Client: My target is a DUF465 domain-containing protein from Alphaproteobacteria, and the site lies mostly along its helices. The binder is an antibody Fv.

Target: MDDQVYLDEDALRARLAELKQDHADMDAAVQAIALSPLPDMLLIGRLKRKKLAMKDEISRIEEMLTPDIIA

Starting binder: VH: EVQLVESGGGLVQPGRSLRLSCTASGFIFGIYRMSWVRQAPGKGLEWVAEIGYKTTSSHTEYAESVKGRFTISRDDSKSIVYLQMNSLRTEDTALYYCTRIHHSYVKDLPVLSEYMDVWGKGTTVTVSS VL: DIQMTQSPSSVSASVGDRVTITCRASQSIFLSLNWYQQKPGKAPKLLIYAASRLQSGVPSRFSGSGSGTDFTLTISSLQPEDFASYFCQQDLELPWTFGGGTKVEME

Predicted structure:
């Protein structure tokens, strides 16, 4: 097996763990803003779009770490 | 060493086409969004196009000034980003940089920053009669 | 689109001077502001993200401040290698937009 493949996998798993924690932290921050006395709904919408972008990277990394199901 | 190397620039007449290439090395290409930023002679920076992660339907975005004329694409197996530039105009004359987009969440602010953390040296496109 | 207005367009300064560059957004961008340095003939290099956070390897004489619409980049004691152009960039929403740049040049 290629040693570079194993090194890439370790880096991917480290990044994935970081992103999942960051996504959870951002989700909590968006919820706190939404519960504030005068929530800025335009800001909330923009932050939710950024949160979705983070989820997209999470999904990409998970796809790269998943063995080819057909093969 | 993280590196981006652009190529494919040149002198062309208005209405013609060019294809720029950006070869990436030293990082896991498939987990980065990539973009093109241009700088006209003596001018500031203008974001041109961005491509997201490889998916069934790859996400692309374009500056209004190039929409319909330019197409960004990527080949993850070769770690290359392309910019196909059609119907070139004199105002497209610029140094074209390939950039890597990174994002960092800063939890105590909070903010998700998105920035071009790696730039190539650029490739020059000159559009003139 | 969010427009970024940068001032001054140029400044003449000497080594050791404190240099201040400002950037204004056409609407609130909270802290979604990055700063880049571009030396002549070179590609831009990220200095600061999230308005105030120094990128790894950037000297501590660089600092950023501000939020909302008004932002400042400060070089506390200008060094010879700091003569360059500086650009702000917003990252709240596409299209990513840059300020017009500030050229810091030797007096």
């Amino acid at each position: 097996m290629d040693d570079q493949v194993y090194l890439d996998e370790d880096a991917l798993r480290a990044r994935l763990a970081e992103l999942k924690q960051d996504h959870a932290d951002m989700d909590a921050a968006v919820q706190a803003i939404a519960l504030s006395p005068l929530p800025d709904m335009l800001l909330i919408g923009r932050l939710k779009r950024k949160k979705l972008a983070m989820k997209d990277e999470i999904s990409r990394i998970e796809e790269m770490l998943t063995p080819d199901i057909i093969a | 060493e993280v590196q981006l190397v652009e190529s494919g620039g040149g002198l062309v007449q208005p209405g013609r086409s060019l294809r720029l290439s950006c070869t990436a090395s030293g990082f896991i290409f498939g987990i980065y969004r990539m973009s093109w930023v241009r700088q006209a002679p003596g001018k500031g920076l203008e974001w041109v196009a961005e491509i997201g992660y490889k998916t069934t339907s790859s996400h692309t975005e374009y500056a209004e000034s190039v929409k319909g004329r330019f197409t960004i694409s990527r080949d993850d197996s070769k770690s290359i980003v392309y910019l196909q530039m059609n119907s070139l105009r004199t105002e497209d004359t610029a140094l074209y940089y390939c950039t890597r987009i990174h994002h960092s969440y800063v939890k105590d602010l909070p903010v998700l920053s998105e920035y071009m953390d790696v730039w190539g040296k650029g490739t020059t496109v000159t559009v003139s009669s | 689109d969010i427009q970024m207005t940068q001032s001054p367009s140029s400044v003449s300064a000497s080594v050791g001077d404190r240099v201040t560059i400002t950037c204004r957004a056409s609407q609130s961008i909270f802290l979604s502001l990055n700063w880049y340095q571009q030396k002549p003939g070179k590609a831009p290099k990220l200095l600061i993200y999230a308005a105030s956070r120094l990128q790894s390897g950037v000297p501590s004489r660089f600092s950023g401040s501000g939020s909302g619409t008004d932002f400042t980049l400060t070089i506390s004691s200008l060094q010879p290698e700091d003569f360059a152009s500086y650009f702000c960039q917003q990252d709240l929403e596409l299209p990513w937009t840059f300020g017009g740049g500030t050229k810091v040049e030797m007096e």

Consultant: Every structure and binding change here is computed, not measured. Numbering is sequential along each chain; binder residues carry VH or VL, and the others belong to the target.

Client: Before I order VH Gly30Asp, does it hurt binding?

Consultant: Yes, predicted binding suffers badly. VH Gly30, in CDR-H1, makes a backbone hydrogen bond to Arg60. Aspartate might seem a natural partner for arginine, but this candidate has no reliable docking arrangement.

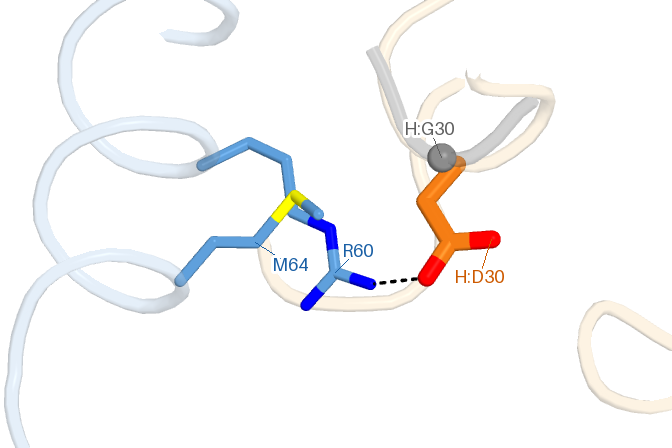
VH Gly30Asp near target Arg60 and Met64, with the old side chain gray, the new one orange and target residues blue. Only one of the repeated predictions is pictured each time, with dashes for its possible hydrogen bonds; a bond that most other predictions lack is treated as absent in the text.

Client: Is VH Gly30Tyr stronger or weaker than the current lead?

Consultant: Much weaker, by prediction. Its placement is uncertain, but a ring may crowd the backbone's approach to Arg60.

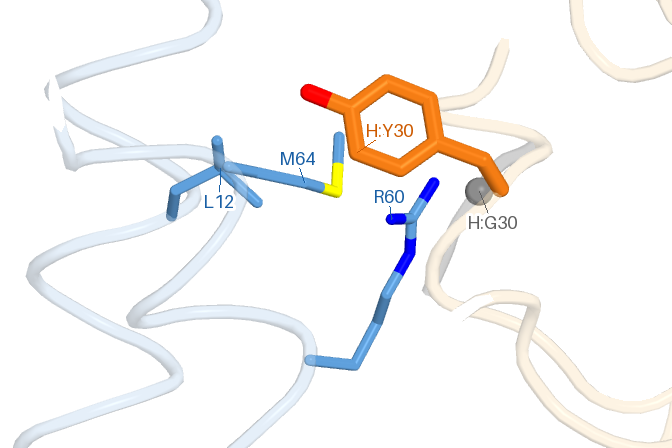
VH Gly30Tyr laid onto the earlier pose, with target Leu12, Arg60 and Met64.

Client: My colleague thinks VH Ile28Gln binds more poorly. Is that true?

Consultant: Yes, the prediction agrees. This CDR-H1 isoleucine rests against Asp8 and Leu12. Polar glutamine may suit that packing less well, though its own contacts are unresolved.

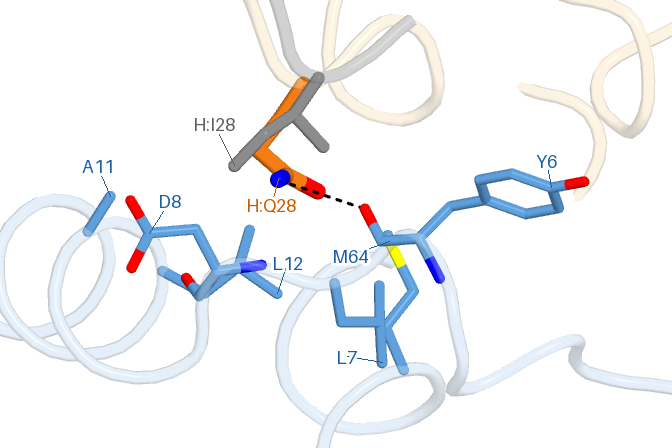
VH Ile28Gln with target residues including Asp8, Ala11 and Leu12.

Client: Would VH Ile28Val hurt binding?

Consultant: Yes, modelled binding drops, again without a dependable structure. Valine stays hydrophobic but is shorter, so reach toward Asp8 and Leu12 may matter too.

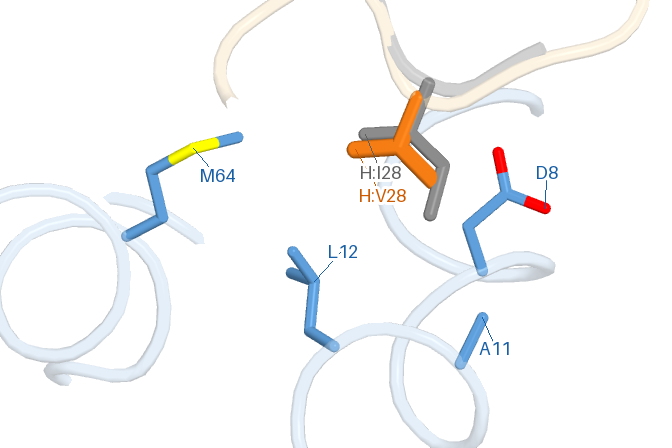
VH Ile28Val near target Asp8, Ala11, Leu12 and Met64.

Client: Which describes VL Leu92Tyr, stronger or weaker?

Consultant: Far weaker, as computed. This CDR-L3 leucine lies against Arg46 and makes a backbone hydrogen bond to Arg49. Tyrosine may be too bulky, but the complex is too uncertain to show that.

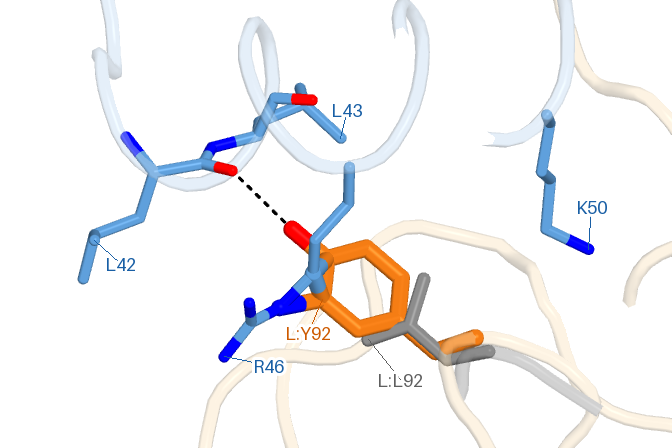
VL Leu92Tyr near target Leu42, Leu43, Arg46 and Lys50.

Client: Does VH Gly30Leu weaken binding, as my colleague suspects?

Consultant: Yes, a large loss is predicted, with no trustworthy geometry. Acidic, aromatic and aliphatic replacements all fare badly, suggesting that the Arg60 contact needs glycine's small size or backbone freedom.

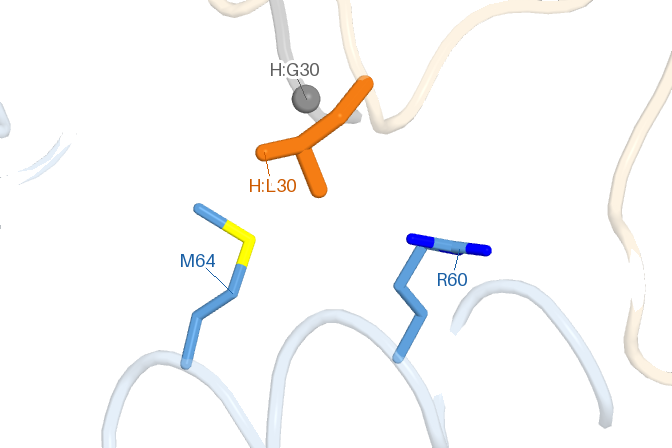
VH Gly30Leu near target Arg60 and Met64.

Client: Before VH Leu112Trp goes on the order sheet, does it cost binding?

Consultant: Yes, binding is expected to fall. This CDR-H3 leucine nestles among Met26, Lys50 and Met54, with a backbone hydrogen bond to Lys50. Tryptophan cannot be placed with confidence and may overfill that space.

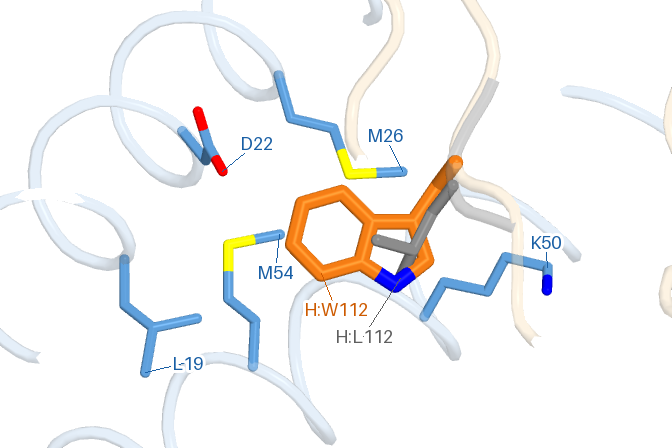
VH Leu112Trp with target residues including Met26, Lys50 and Met54.

Client: Is VL Leu92Gly a stronger binder or a weaker one?

Consultant: A stronger one in the prediction, and it becomes the current lead. Glycine gives up the Arg46 packing and Arg49 hydrogen bond, only grazing Arg46 and Lys50, while VL Ser28 gains a backbone hydrogen bond to Arg46. Removing bulk may let CDR-L1 settle against that arginine, which would also fit the tyrosine result.

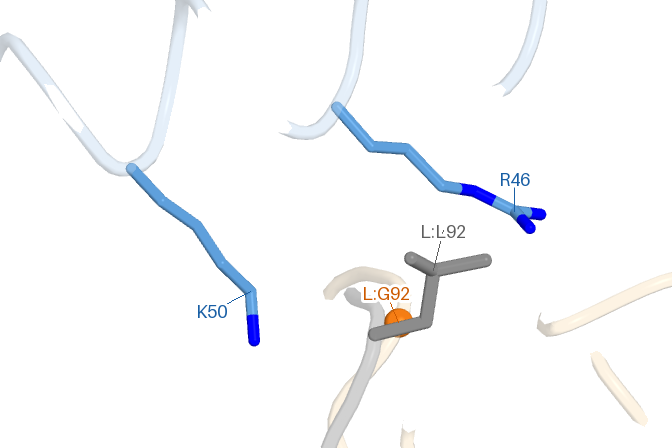
VL Leu92Gly near target Arg46 and Lys50.

Client: My colleague expects VH Gly30Ser to weaken this lead. Do you agree?

Consultant: Yes, it is predicted to bind less well. Glycine only brushes Arg60 in this lead; serine brushes Arg60 and Met64, and VH Glu114 gains packing against Lys50. These contacts don't explain the loss.

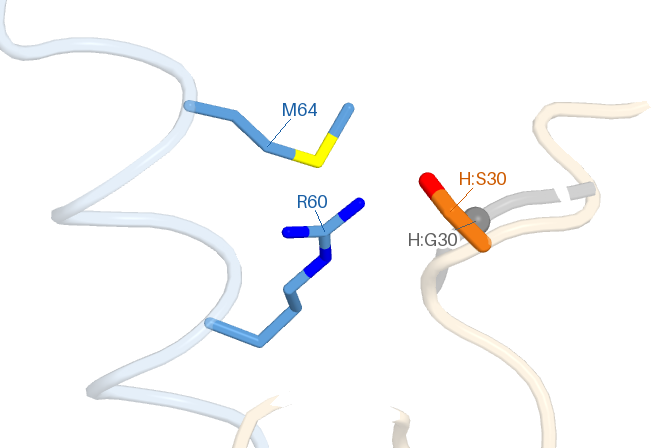
VH Gly30Ser near target Arg60 and Met64.

Client: If I order VH His103Leu, does binding suffer?

Consultant: No, predicted binding improves, so this mutation joins VL Leu92Gly in the current lead. The CDR-H3 histidine touches Met54 and hydrogen-bonds to Glu57. Leucine instead leans on Glu57 and makes a backbone hydrogen bond to Arg15, a bond the starting design also has. VH Tyr105 gains packing against Met54, and VH Glu114 against Lys50, so the whole loop may fit better.

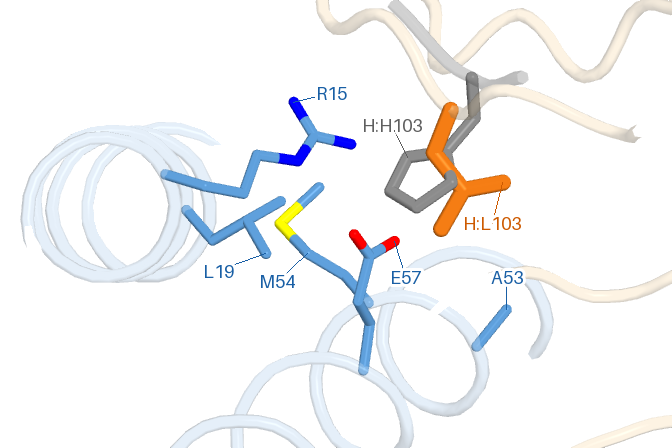
VH His103Leu with target residues including Arg15, Met54 and Glu57.

Client: Does VH His102Trp come out stronger or weaker?

Consultant: Weaker, as modelled. In CDR-H3, tryptophan presses against Arg15, which histidine hardly reaches, and VH Pro110 picks up Ile33. However, VL Phe30 loses its packing against Asp40, Leu42 and Arg46, which probably outweighs those gains.

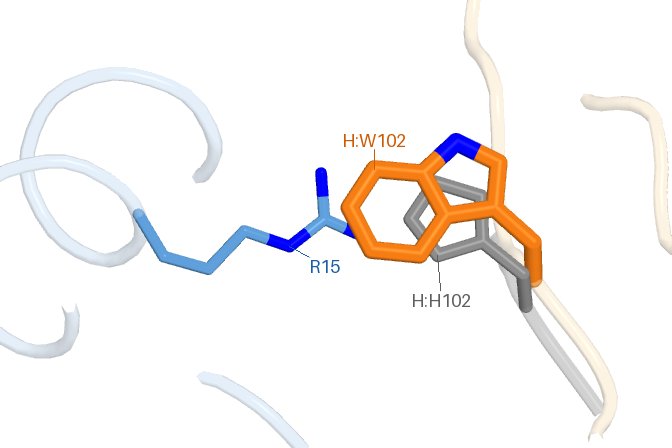
VH His102Trp near target Arg15.

Client: Is my colleague right that VL Glu93Ser binds more poorly?

Consultant: Yes, according to the prediction. This CDR-L3 glutamate forms a salt bridge with Arg46, whereas neutral serine makes no lasting contact. VL Phe30 again loses the same packing, so the bridge may help hold that region together.

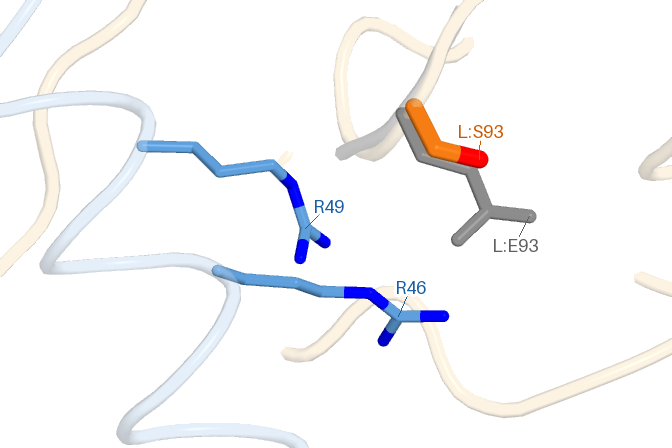
VL Glu93Ser near target Arg46 and Arg49.

Client: Does VH Gly30Ser hurt with VH His103Leu now in place?

Consultant: Yes, computed binding falls sharply. Serine keeps the backbone hydrogen bond that glycine makes to Arg60 in this lead and adds another bond to it, but VH Thr55 loses its hydrogen bond to Glu63. Even a small side chain may displace the neighbouring loop.

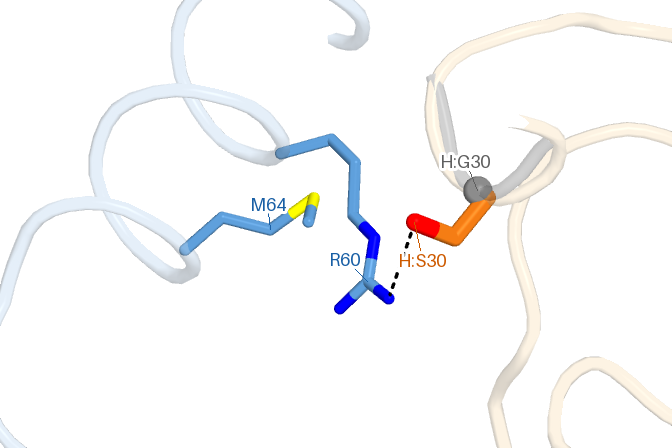
VH Gly30Ser beside target Arg60 and Met64.

Client: Would you call VL Ile29Glu stronger or weaker?

Consultant: Neither; predicted binding is comparable, and the current lead stays. This CDR-L1 isoleucine only skims Arg46, and glutamate finds no steady partner. VH Leu103 loses its Glu57 packing, VL Ser28 its Arg46 hydrogen bond and VL Asp91 a salt bridge with Lys50. Why that costs so little is unclear.

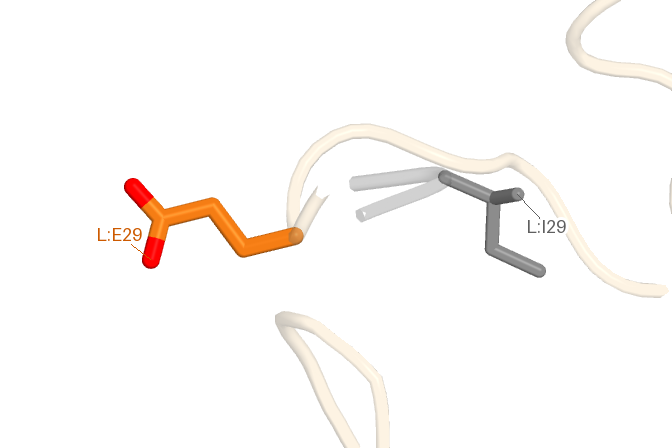
VL Ile29Glu, with the old binder laid onto the new pose and no target residue close enough to draw.

Client: My colleague thinks VH Tyr115Leu binds more poorly. What is your view?

Consultant: No, it is predicted to bind more strongly and becomes the current lead. Neither side chain at this CDR-H3 position steadily touches the target, while VH Leu103 loses its Glu57 packing and VL Asp91 its Lys50 salt bridge. The contacts leave the gain unexplained.

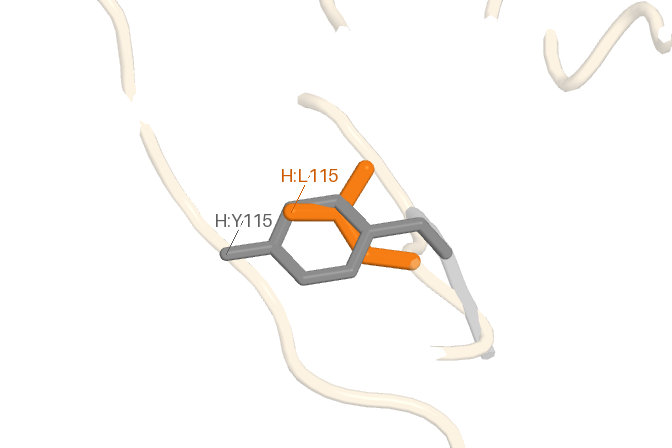
VH Tyr115Leu, with no target residue close enough to draw.

Client: Which candidate is best overall?

Consultant: The one combining VL Leu92Gly, VH His103Leu and VH Tyr115Leu. It has a confidently modelled interface and far better predicted binding than the start.

Its sequence: VH: EVQLVESGGGLVQPGRSLRLSCTASGFIFGIYRMSWVRQAPGKGLEWVAEIGYKTTSSHTEYAESVKGRFTISRDDSKSIVYLQMNSLRTEDTALYYCTRIHLSYVKDLPVLSELMDVWGKGTTVTVSS VL: DIQMTQSPSSVSASVGDRVTITCRASQSIFLSLNWYQQKPGKAPKLLIYAASRLQSGVPSRFSGSGSGTDFTLTISSLQPEDFASYFCQQDGELPWTFGGGTKVEME

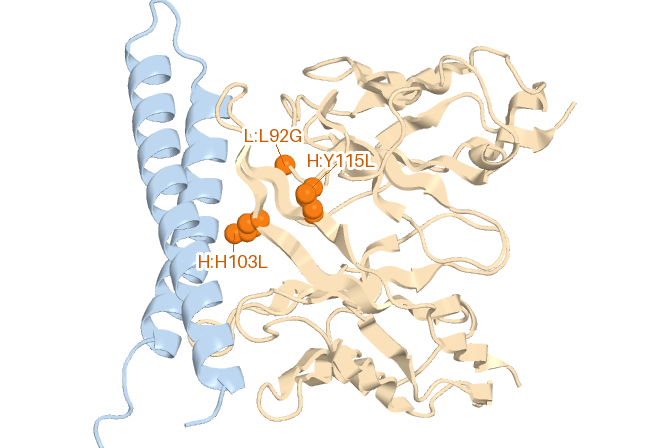
The final complex, with the target pale blue, the binder pale orange and side chains that differ from the start as orange spheres.

Client: So what does this target want from a binder?

Consultant: The predictions favor well-sized hydrophobic side chains, with VH Ile28 against Leu12 and VH Leu112 between Met26 and Met54, plus an acidic VL Glu93 facing Arg46. They prefer glycine at VH 30 and VL 92, and leucine at VH 103 and VH 115, the latter perhaps acting indirectly.

Other modelled contacts are untested by mutation. VH Ile31, VH Tyr53, VH Tyr105 and VL Phe30 supply hydrophobic and aromatic packing, while VH Asp76, VH Lys107 and VH Glu114 pair with the opposite charges of Arg60, Asp25 and Lys50.

The predictions argue against a side chain at VH 30, a shorter or polar one at VH 28, losing the charge at VL 93, and large aromatics at VL 92, VH 102 or VH 112. They favor the fit of the whole interface, since a contact gained locally can come with losses elsewhere.